The target is a carrier domain-containing protein from a Caulobacteraceae bacterium.

Target sequence: MDGACPQRAPGERIGGMVAELLAKKGLPPVERDQNLRDAGLASLDIVHLMLAVEDDFGLVVPQDRMTPEAFRSIAAIEALVASLA

Starting minibinder sequence: SREEERALAVMKALEWIKDELGEVWDYLMELVREAVERAGEYEILGDLAVSKKIVDILRELHEIKDPEERERALEEKRRELREEVDKAIERRRQ

Modelled complex:
């Protein structure tokens, strides 16, 4: 199955996780730079997203990087992941 | 350990939003205490599946407005968390 097998670029994988959260809450899609809190995601959704990112990329985000600013947008999360790789 | 680092980071993230959580914060502390007591170690909170289950439980409870309904839901969620903690304990013995 095409969608289940191919590796996606990090930004696309992060975008997919964000899109899933938005869809579950009935919210419209966001752009890469759009602030996720402004788009309607709650703080608990952001913590959920942090764990989803750790799971997908096999990472542990250090305490000093586990901040609202680091997870403010898809682009910010992509930059965080890149800095930890 | 990775679990120790994640346990600390997850709790810090949840602490950042403590005021926003309100009454749900008390539920968090109950769930954390129960998980740690069952596993015998704080690092259980850093097992990714356990961490995700706790956060998912909090998200579900936070959306329930009726306190009586939240308490009933909490009882079912405690059982689910206990199962996840048991799985994590088994993984750590491997």
């Amino acid at each position: 199955m095409d969608g289940a097998c191919p590796q996606r670029a990090p930004g696309e994988r992060i975008g997919g996780m964000v899109a899933e959260l938005l869809a579950k809450k009935g919210l419209p899609p966001v752009e890469r730079d759009q602030n996720l809190r402004d788009a309607g995601l709650a703080s608990l959704d952001i913590v959920h997203l942090m764990l989803a990112v750790e799971d997908d990329f096999g990472l542990v985000v250090p305490q000093d990087r586990m901040t609202p600013e680091a997870f403010r947008s898809i682009a910010a999360i992509e930059a965080l992941v890149a800095s930890l790789a | 350990s990775r679990e120790e680092e994640r346990a600390l980071a997850v709790m810090k993230a949840l602490e950042w939003i403590k005021d926003e959580l309100g009454e749900v914060w008390d539920y968090l502390m109950e769930l954390v205490r129960e998980a740690v007591e069952r596993a015998g170690e704080y690092e259980i909170l850093g097992d990714l599946a356990v961490s995700k289950k706790i956060v998912d439980i909090l998200r579900e409870l936070h959306e329930i407005k009726d306190p009586e309904e939240r308490e009933r839901a909490l009882e079912e969620k405690r059982r689910e968390l206990r199962e996840e903690v048991d799985k994590a304990i088994e993984r750590r013995r491997q």

All structures and binding changes described here are computed predictions, not measurements.

## Variant 1: R2L

The starting design is the first reference, the best design so far against which a variant is compared. In its helix 1, R2 packs against target V60 and hydrogen-bonds to the backbone of target G58. R2L is predicted to impair binding greatly. Leucine keeps the V60 contact but cannot make the hydrogen bond, and binder R6 loses its bond to the target L59 backbone. These polar links probably secure the start of the helix.

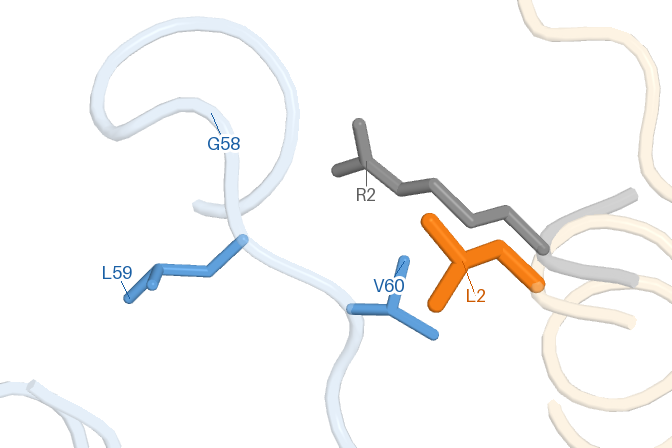
R2L beside target G58, L59 and V60, with the old side chain gray, the new one orange and target residues blue. In every panel, a dashed line is a polar contact in that particular model; the description keeps to bonds found in a majority of the models.

## Variant 2: R59Y

Binder R59, in helix 4, lies against target L44 and H48, hydrogen-bonds to H48 and forms a salt bridge with D45. R59Y is computed to be unfavorable. Tyrosine retains the packing and hydrogen-bonds to D45, but this neutral bond may be a poor exchange for the salt bridge and the bond to H48.

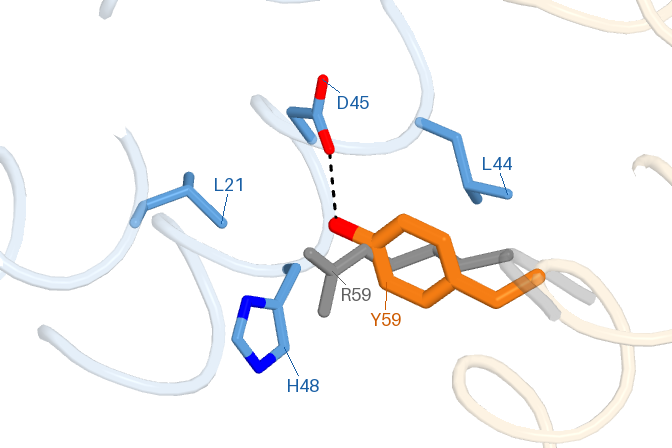
R59Y with target L21, L44, D45 and H48.

## Variant 3: S51A

Binder S51, also in helix 4, rests on target L51. S51A leaves predicted binding essentially unchanged. Alanine makes the same contact, suggesting that the serine hydroxyl adds little. The reference keeps serine.

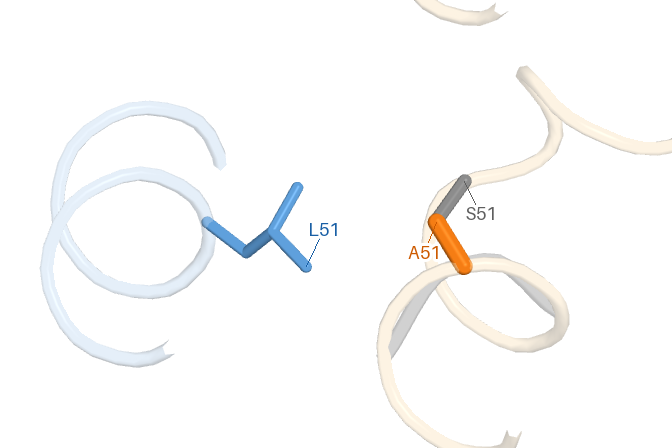
S51A with target L51.

## Variant 4: A9G

In binder helix 1, A9 packs against target Q63 and M66. A9G is computed to be neutral and is not adopted. Glycine only grazes these residues, so the alanine methyl group seems dispensable.

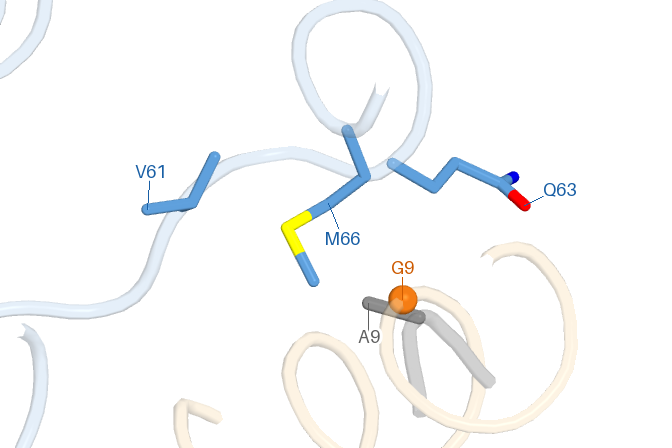
A9G with target V61, Q63 and M66.

## Variant 5: E5H

Binder E5 makes only glancing contact with target V60. E5H is predicted to impair binding. Histidine touches V60 just as lightly, and the contacts do not explain the loss.

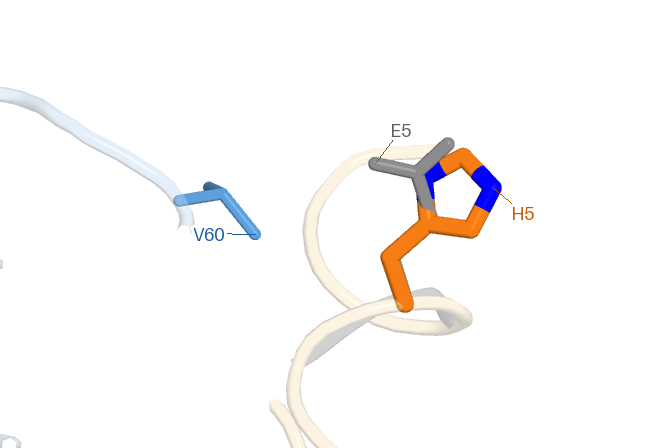
E5H with target V60.

## Variant 6: I17T

Binder I17, in helix 1, sits against target S43 and L44. I17T is computed to be favorable and becomes the reference. Threonine keeps both contacts, while binder A13 gains packing on target V47 and binder E20 on S43. Helix 4 gives up some packing, including that of R59 on target H48. A smaller, more polar side chain may suit the neighboring serine and let helix 1 settle closer.

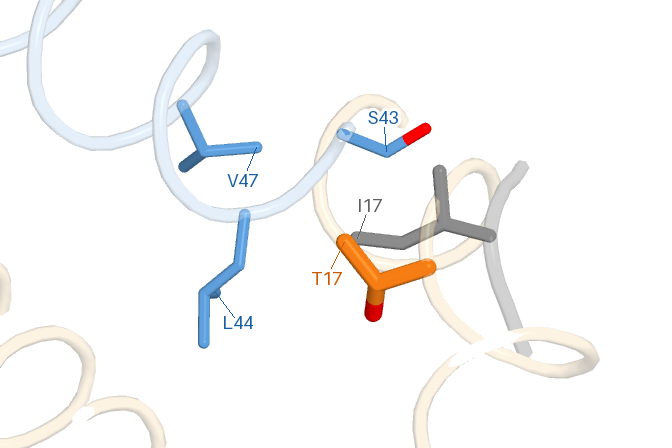
I17T with target S43, L44 and V47.

## Variant 7: A9L

In the new reference, binder A9 only brushes target V61, P62, Q63 and M66. A9L is computed to be strongly unfavorable. Leucine packs against V61, Q63 and M66, but binder K12 loses its packing on Q63, and binder A13 moves from M66 to target M50. The added bulk probably displaces the helix from this target loop.

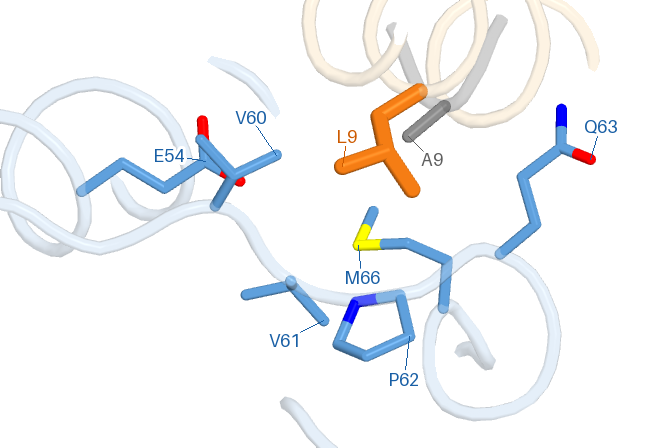
A9L with target E54, V60, V61, P62, Q63 and M66.

## Variant 8: A9G

The same lightly touching alanine is again mutated to glycine, now alongside T17. This time A9G is predicted to improve binding, and I17T+A9G becomes the reference. Glycine hardly meets target Q63 and M66, but binder W16 gains packing on target F71. Meanwhile, binder R59 loses its packing on target L44 and its hydrogen bond to H48. Removing the methyl group may let helix 1 seat better, a benefit that appears only after I17T.

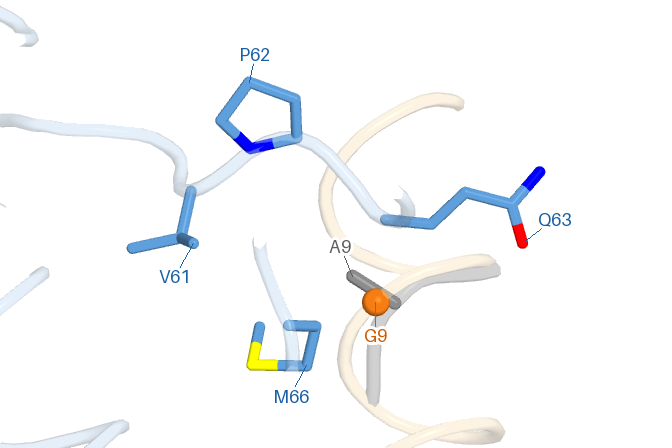
A9G with target V61, P62, Q63 and M66.

## Variant 9: E20R

Binder E20 forms a salt bridge with target R37, packs on S43 and hydrogen-bonds to that serine's side chain and backbone. E20R is predicted to impair binding severely. Arginine loses these interactions and puts a positive charge near R37. Repulsion in place of attraction, together with the missing hydrogen bonds, is the likely cause.

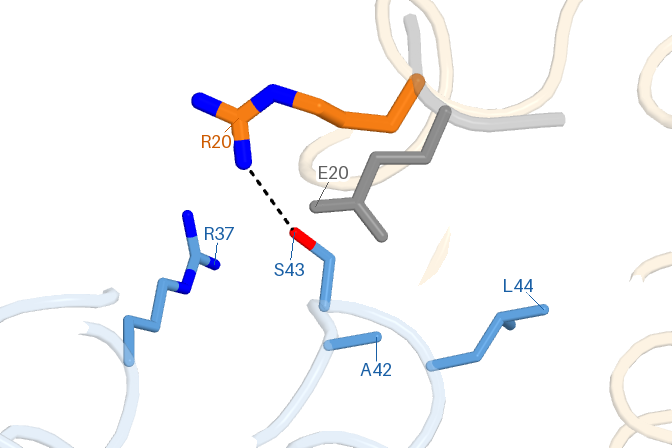
E20R with target R37, A42, S43 and L44.

## Variant 10: K52H

In binder helix 4, K52 lies across target L51 and forms a salt bridge with D55. With K52H, predicted binding stays about the same. Histidine preserves the packing and hydrogen-bonds to D55, which apparently serves about as well as the charge pair. Lysine is retained.

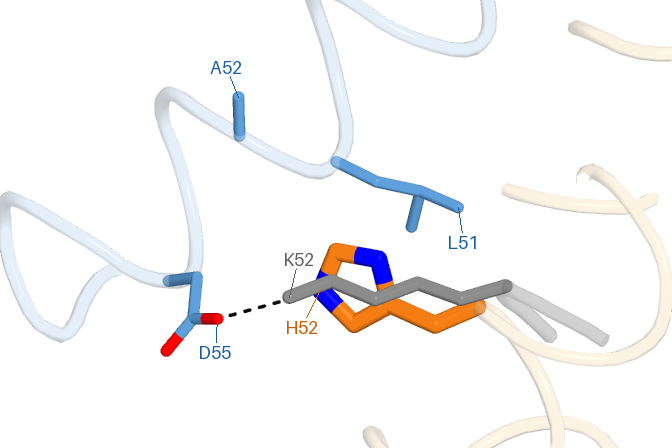
K52H with target L51, A52 and D55.

## Variant 11: L58Y

Binder L58 makes a hydrophobic contact with target L44. L58Y is computed to be unfavorable. Tyrosine still meets L44 and helix 4 gains contacts, but binder W16 loses a backbone hydrogen bond to target S43, and binder E20 no longer packs there. The larger ring may shift the interface at the expense of helix 1.

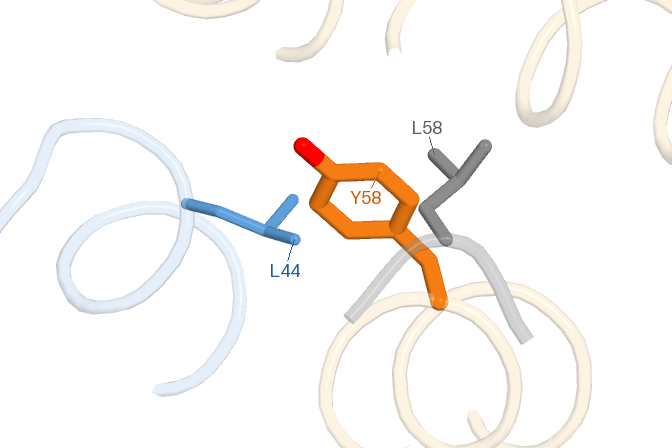
L58Y with target L44.

## Variant 12: E5R

In the current reference, binder E5 packs against target V60. E5R has little effect on predicted binding and is not kept. Arginine only skims V60, while binder W16 gains contact with target V47. Since charge reversal is tolerated, lost negative charge is unlikely to explain the earlier E5H result.

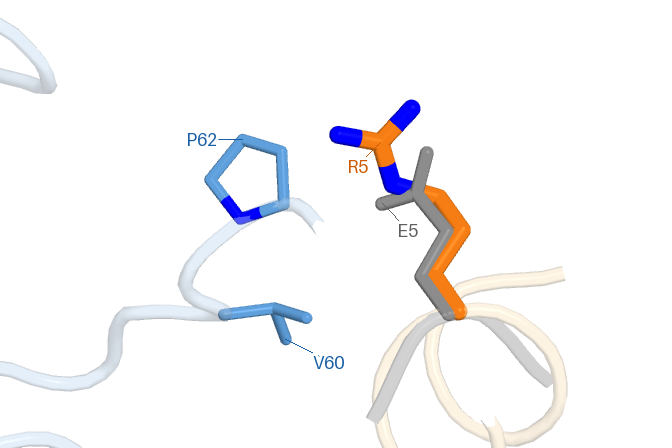
E5R with target V60 and P62.

## Variant 13: L14N

Binder L14, in helix 1, packs against target V47. L14N is computed to be highly unfavorable. The variant yields no reliable bound arrangement, so its contacts cannot be interpreted. A polar amide is plausibly a poor partner for valine, and it might also disturb the binder's own packing.

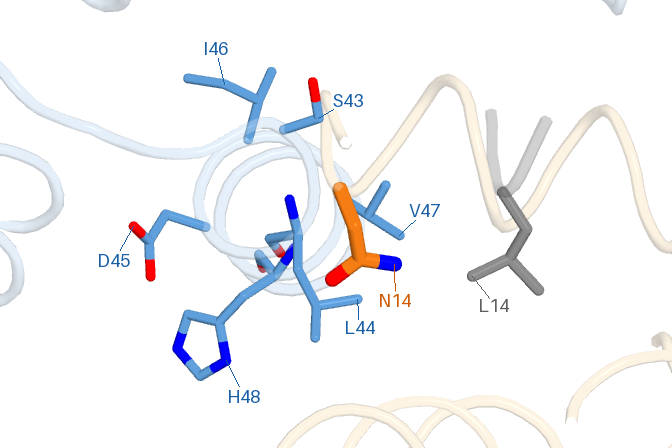
L14N, overlaid on the reference pose, with target S43, L44, D45, I46, V47 and H48.

## Variant 14: W16M

Binder W16 spreads over target I46, M66, T67, P68 and F71, and its backbone hydrogen-bonds to S43. W16M is predicted to impair binding. Methionine reaches M66, T67 and P68, but the I46 and F71 contacts and the hydrogen bond disappear. This largely hydrophobic patch seems to need the breadth of the indole ring.

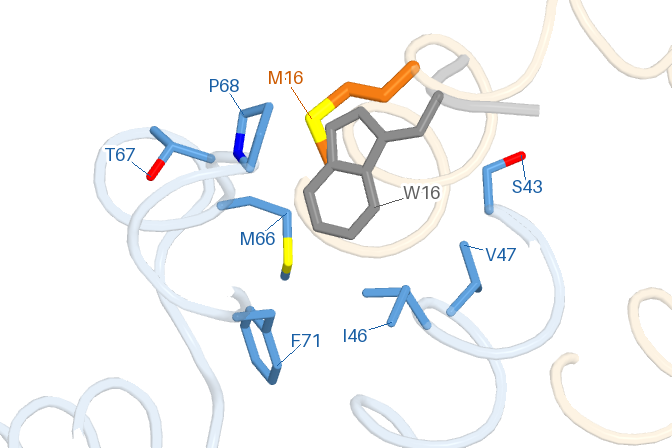
W16M with target S43, I46, V47, M66, T67, P68 and F71.

## Variant 15: W25Y

Binder W25, in helix 2, has no persistent contact with the target. W25Y is computed to be neutral and is not carried forward. Tyrosine likewise makes no lasting contact, and although the bond from binder W16 to target S43 drops out, either aromatic residue appears adequate here.

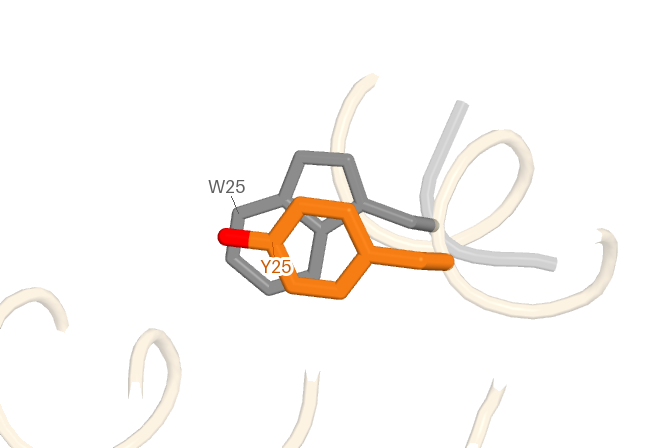
W25Y, with no target residue near enough to be drawn.

## Variant 16: L48K

Binder L48, in helix 4, rests against target D55. L48K makes no appreciable difference to predicted binding, so leucine stays. Lysine forms a salt bridge with D55, but binder K52 loses its own, and binder R6 loses its bond to the target L59 backbone. The charge pair seems to be relocated rather than added.

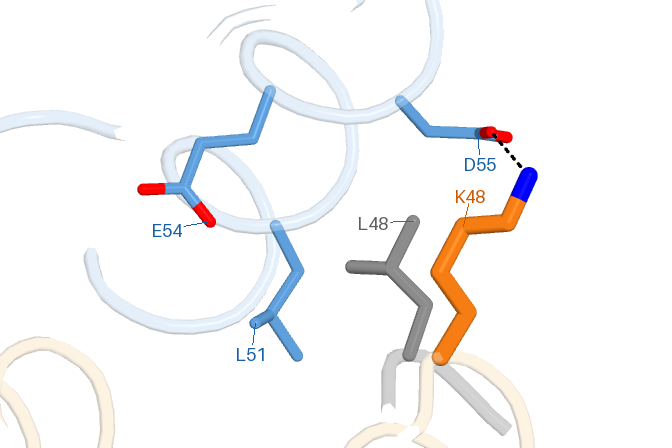
L48K with target L51, E54 and D55.

## Variant 17: G9F

Binder G9 lies close to target Q63 and M66, scarcely touching them. G9F is predicted to impair binding sharply. No dependable pose emerges for the complex. As with leucine, the likely difficulty is fitting a bulky side chain where the helix approaches the target.

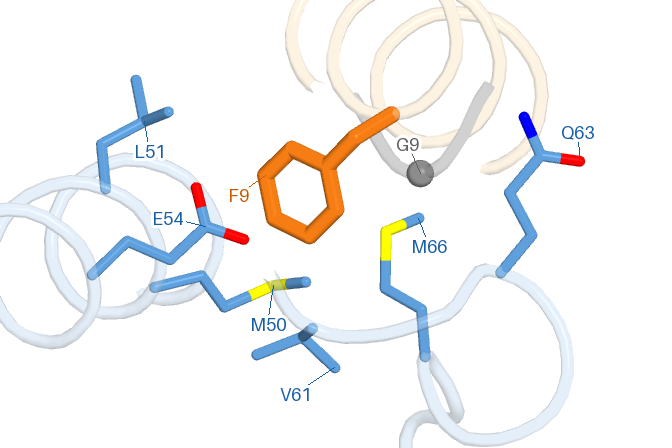
G9F with target M50, L51, E54, V61, Q63 and M66.

## Variant 18: R59Y

By this stage, binder R59 has lost its original interactions and only grazes target L44. R59Y is now computed to be favorable, making I17T+A9G+R59Y the reference. Tyrosine packs against target L44 and H48 and hydrogen-bonds to D45, much as in variant 2. The difference probably lies in what it replaces: a well-engaged arginine then, a nearly idle one now.

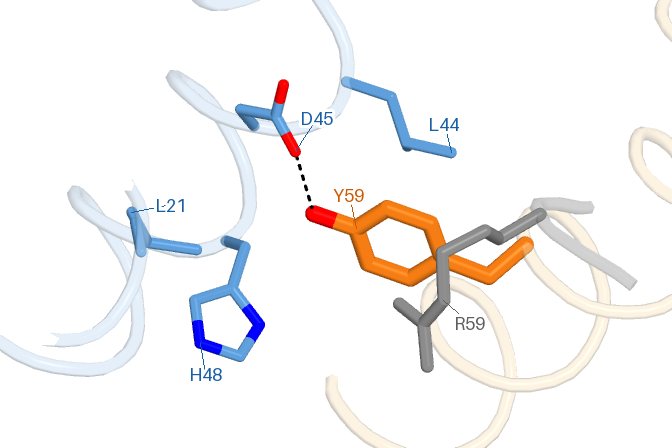
R59Y with target L21, L44, D45 and H48.

## Variant 19: G9W

Binder G9 still makes only faint contact with target Q63 and M66. G9W is predicted to impair binding. Tryptophan packs against target M50, L51, E54, Q63 and M66 and hydrogen-bonds to E54. However, binder R6 loses its hold on the target L59 backbone and V60, and binder K12 trades packing on Q63 for a hydrogen bond. The new contacts apparently fail to repay the disturbance to helix 1.

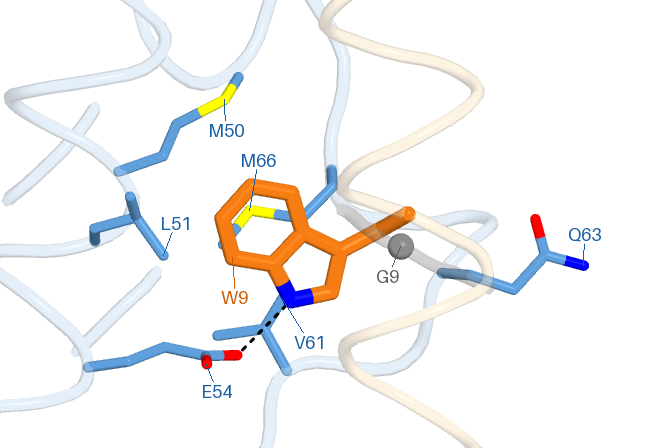
G9W with target M50, L51, E54, V61, Q63 and M66.

## What the predictions favor

The best design overall is I17T+A9G+R59Y. It has a confidently modelled interface and is predicted to bind far better than the starting design.

Final sequence: SREEERALGVMKALEWTKDELGEVWDYLMELVREAVERAGEYEILGDLAVSKKIVDILYELHEIKDPEERERALEEKRRELREEVDKAIERRRQ

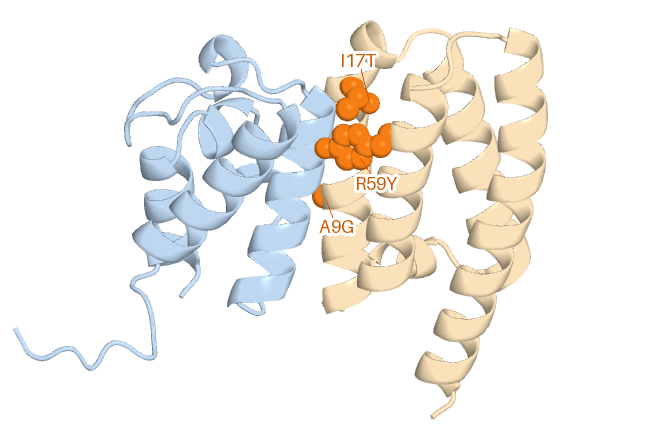
The final complex, with the target pale blue, the binder pale orange and the mutated side chains as orange spheres.

The predictions favor a helix 1 held by polar interactions at both ends of its contact surface. Binder R2 and R6 hydrogen-bond to the target backbone at G58 and L59, with R6 also pairing with target E54. At the other end, an acidic binder E20 meets target R37 and S43. Between them, the binder does best with glycine at position 9, hydrophobic leucine at 14 against target V47, broad tryptophan at 16 over the patch from I46 to F71, and compact threonine at 17 beside S43 and L44.

In binder helix 4, leucine is preferred to tyrosine at position 58, against target L44. Tyrosine at 59 covers target L44 and H48 and bonds to D45, but is favored only in the design already carrying T17 and G9. Binder positions 25, 48, 51 and 52 tolerate the substitutions tried without a predicted gain.

The changes to avoid in the binder are bulk at position 9, positive charge at 20, a polar residue at 14, a slimmer side chain at 16, histidine at 5 and loss of the hydrogen bond from 2. More contacts at one position need not improve predicted binding if the neighboring residues lose theirs.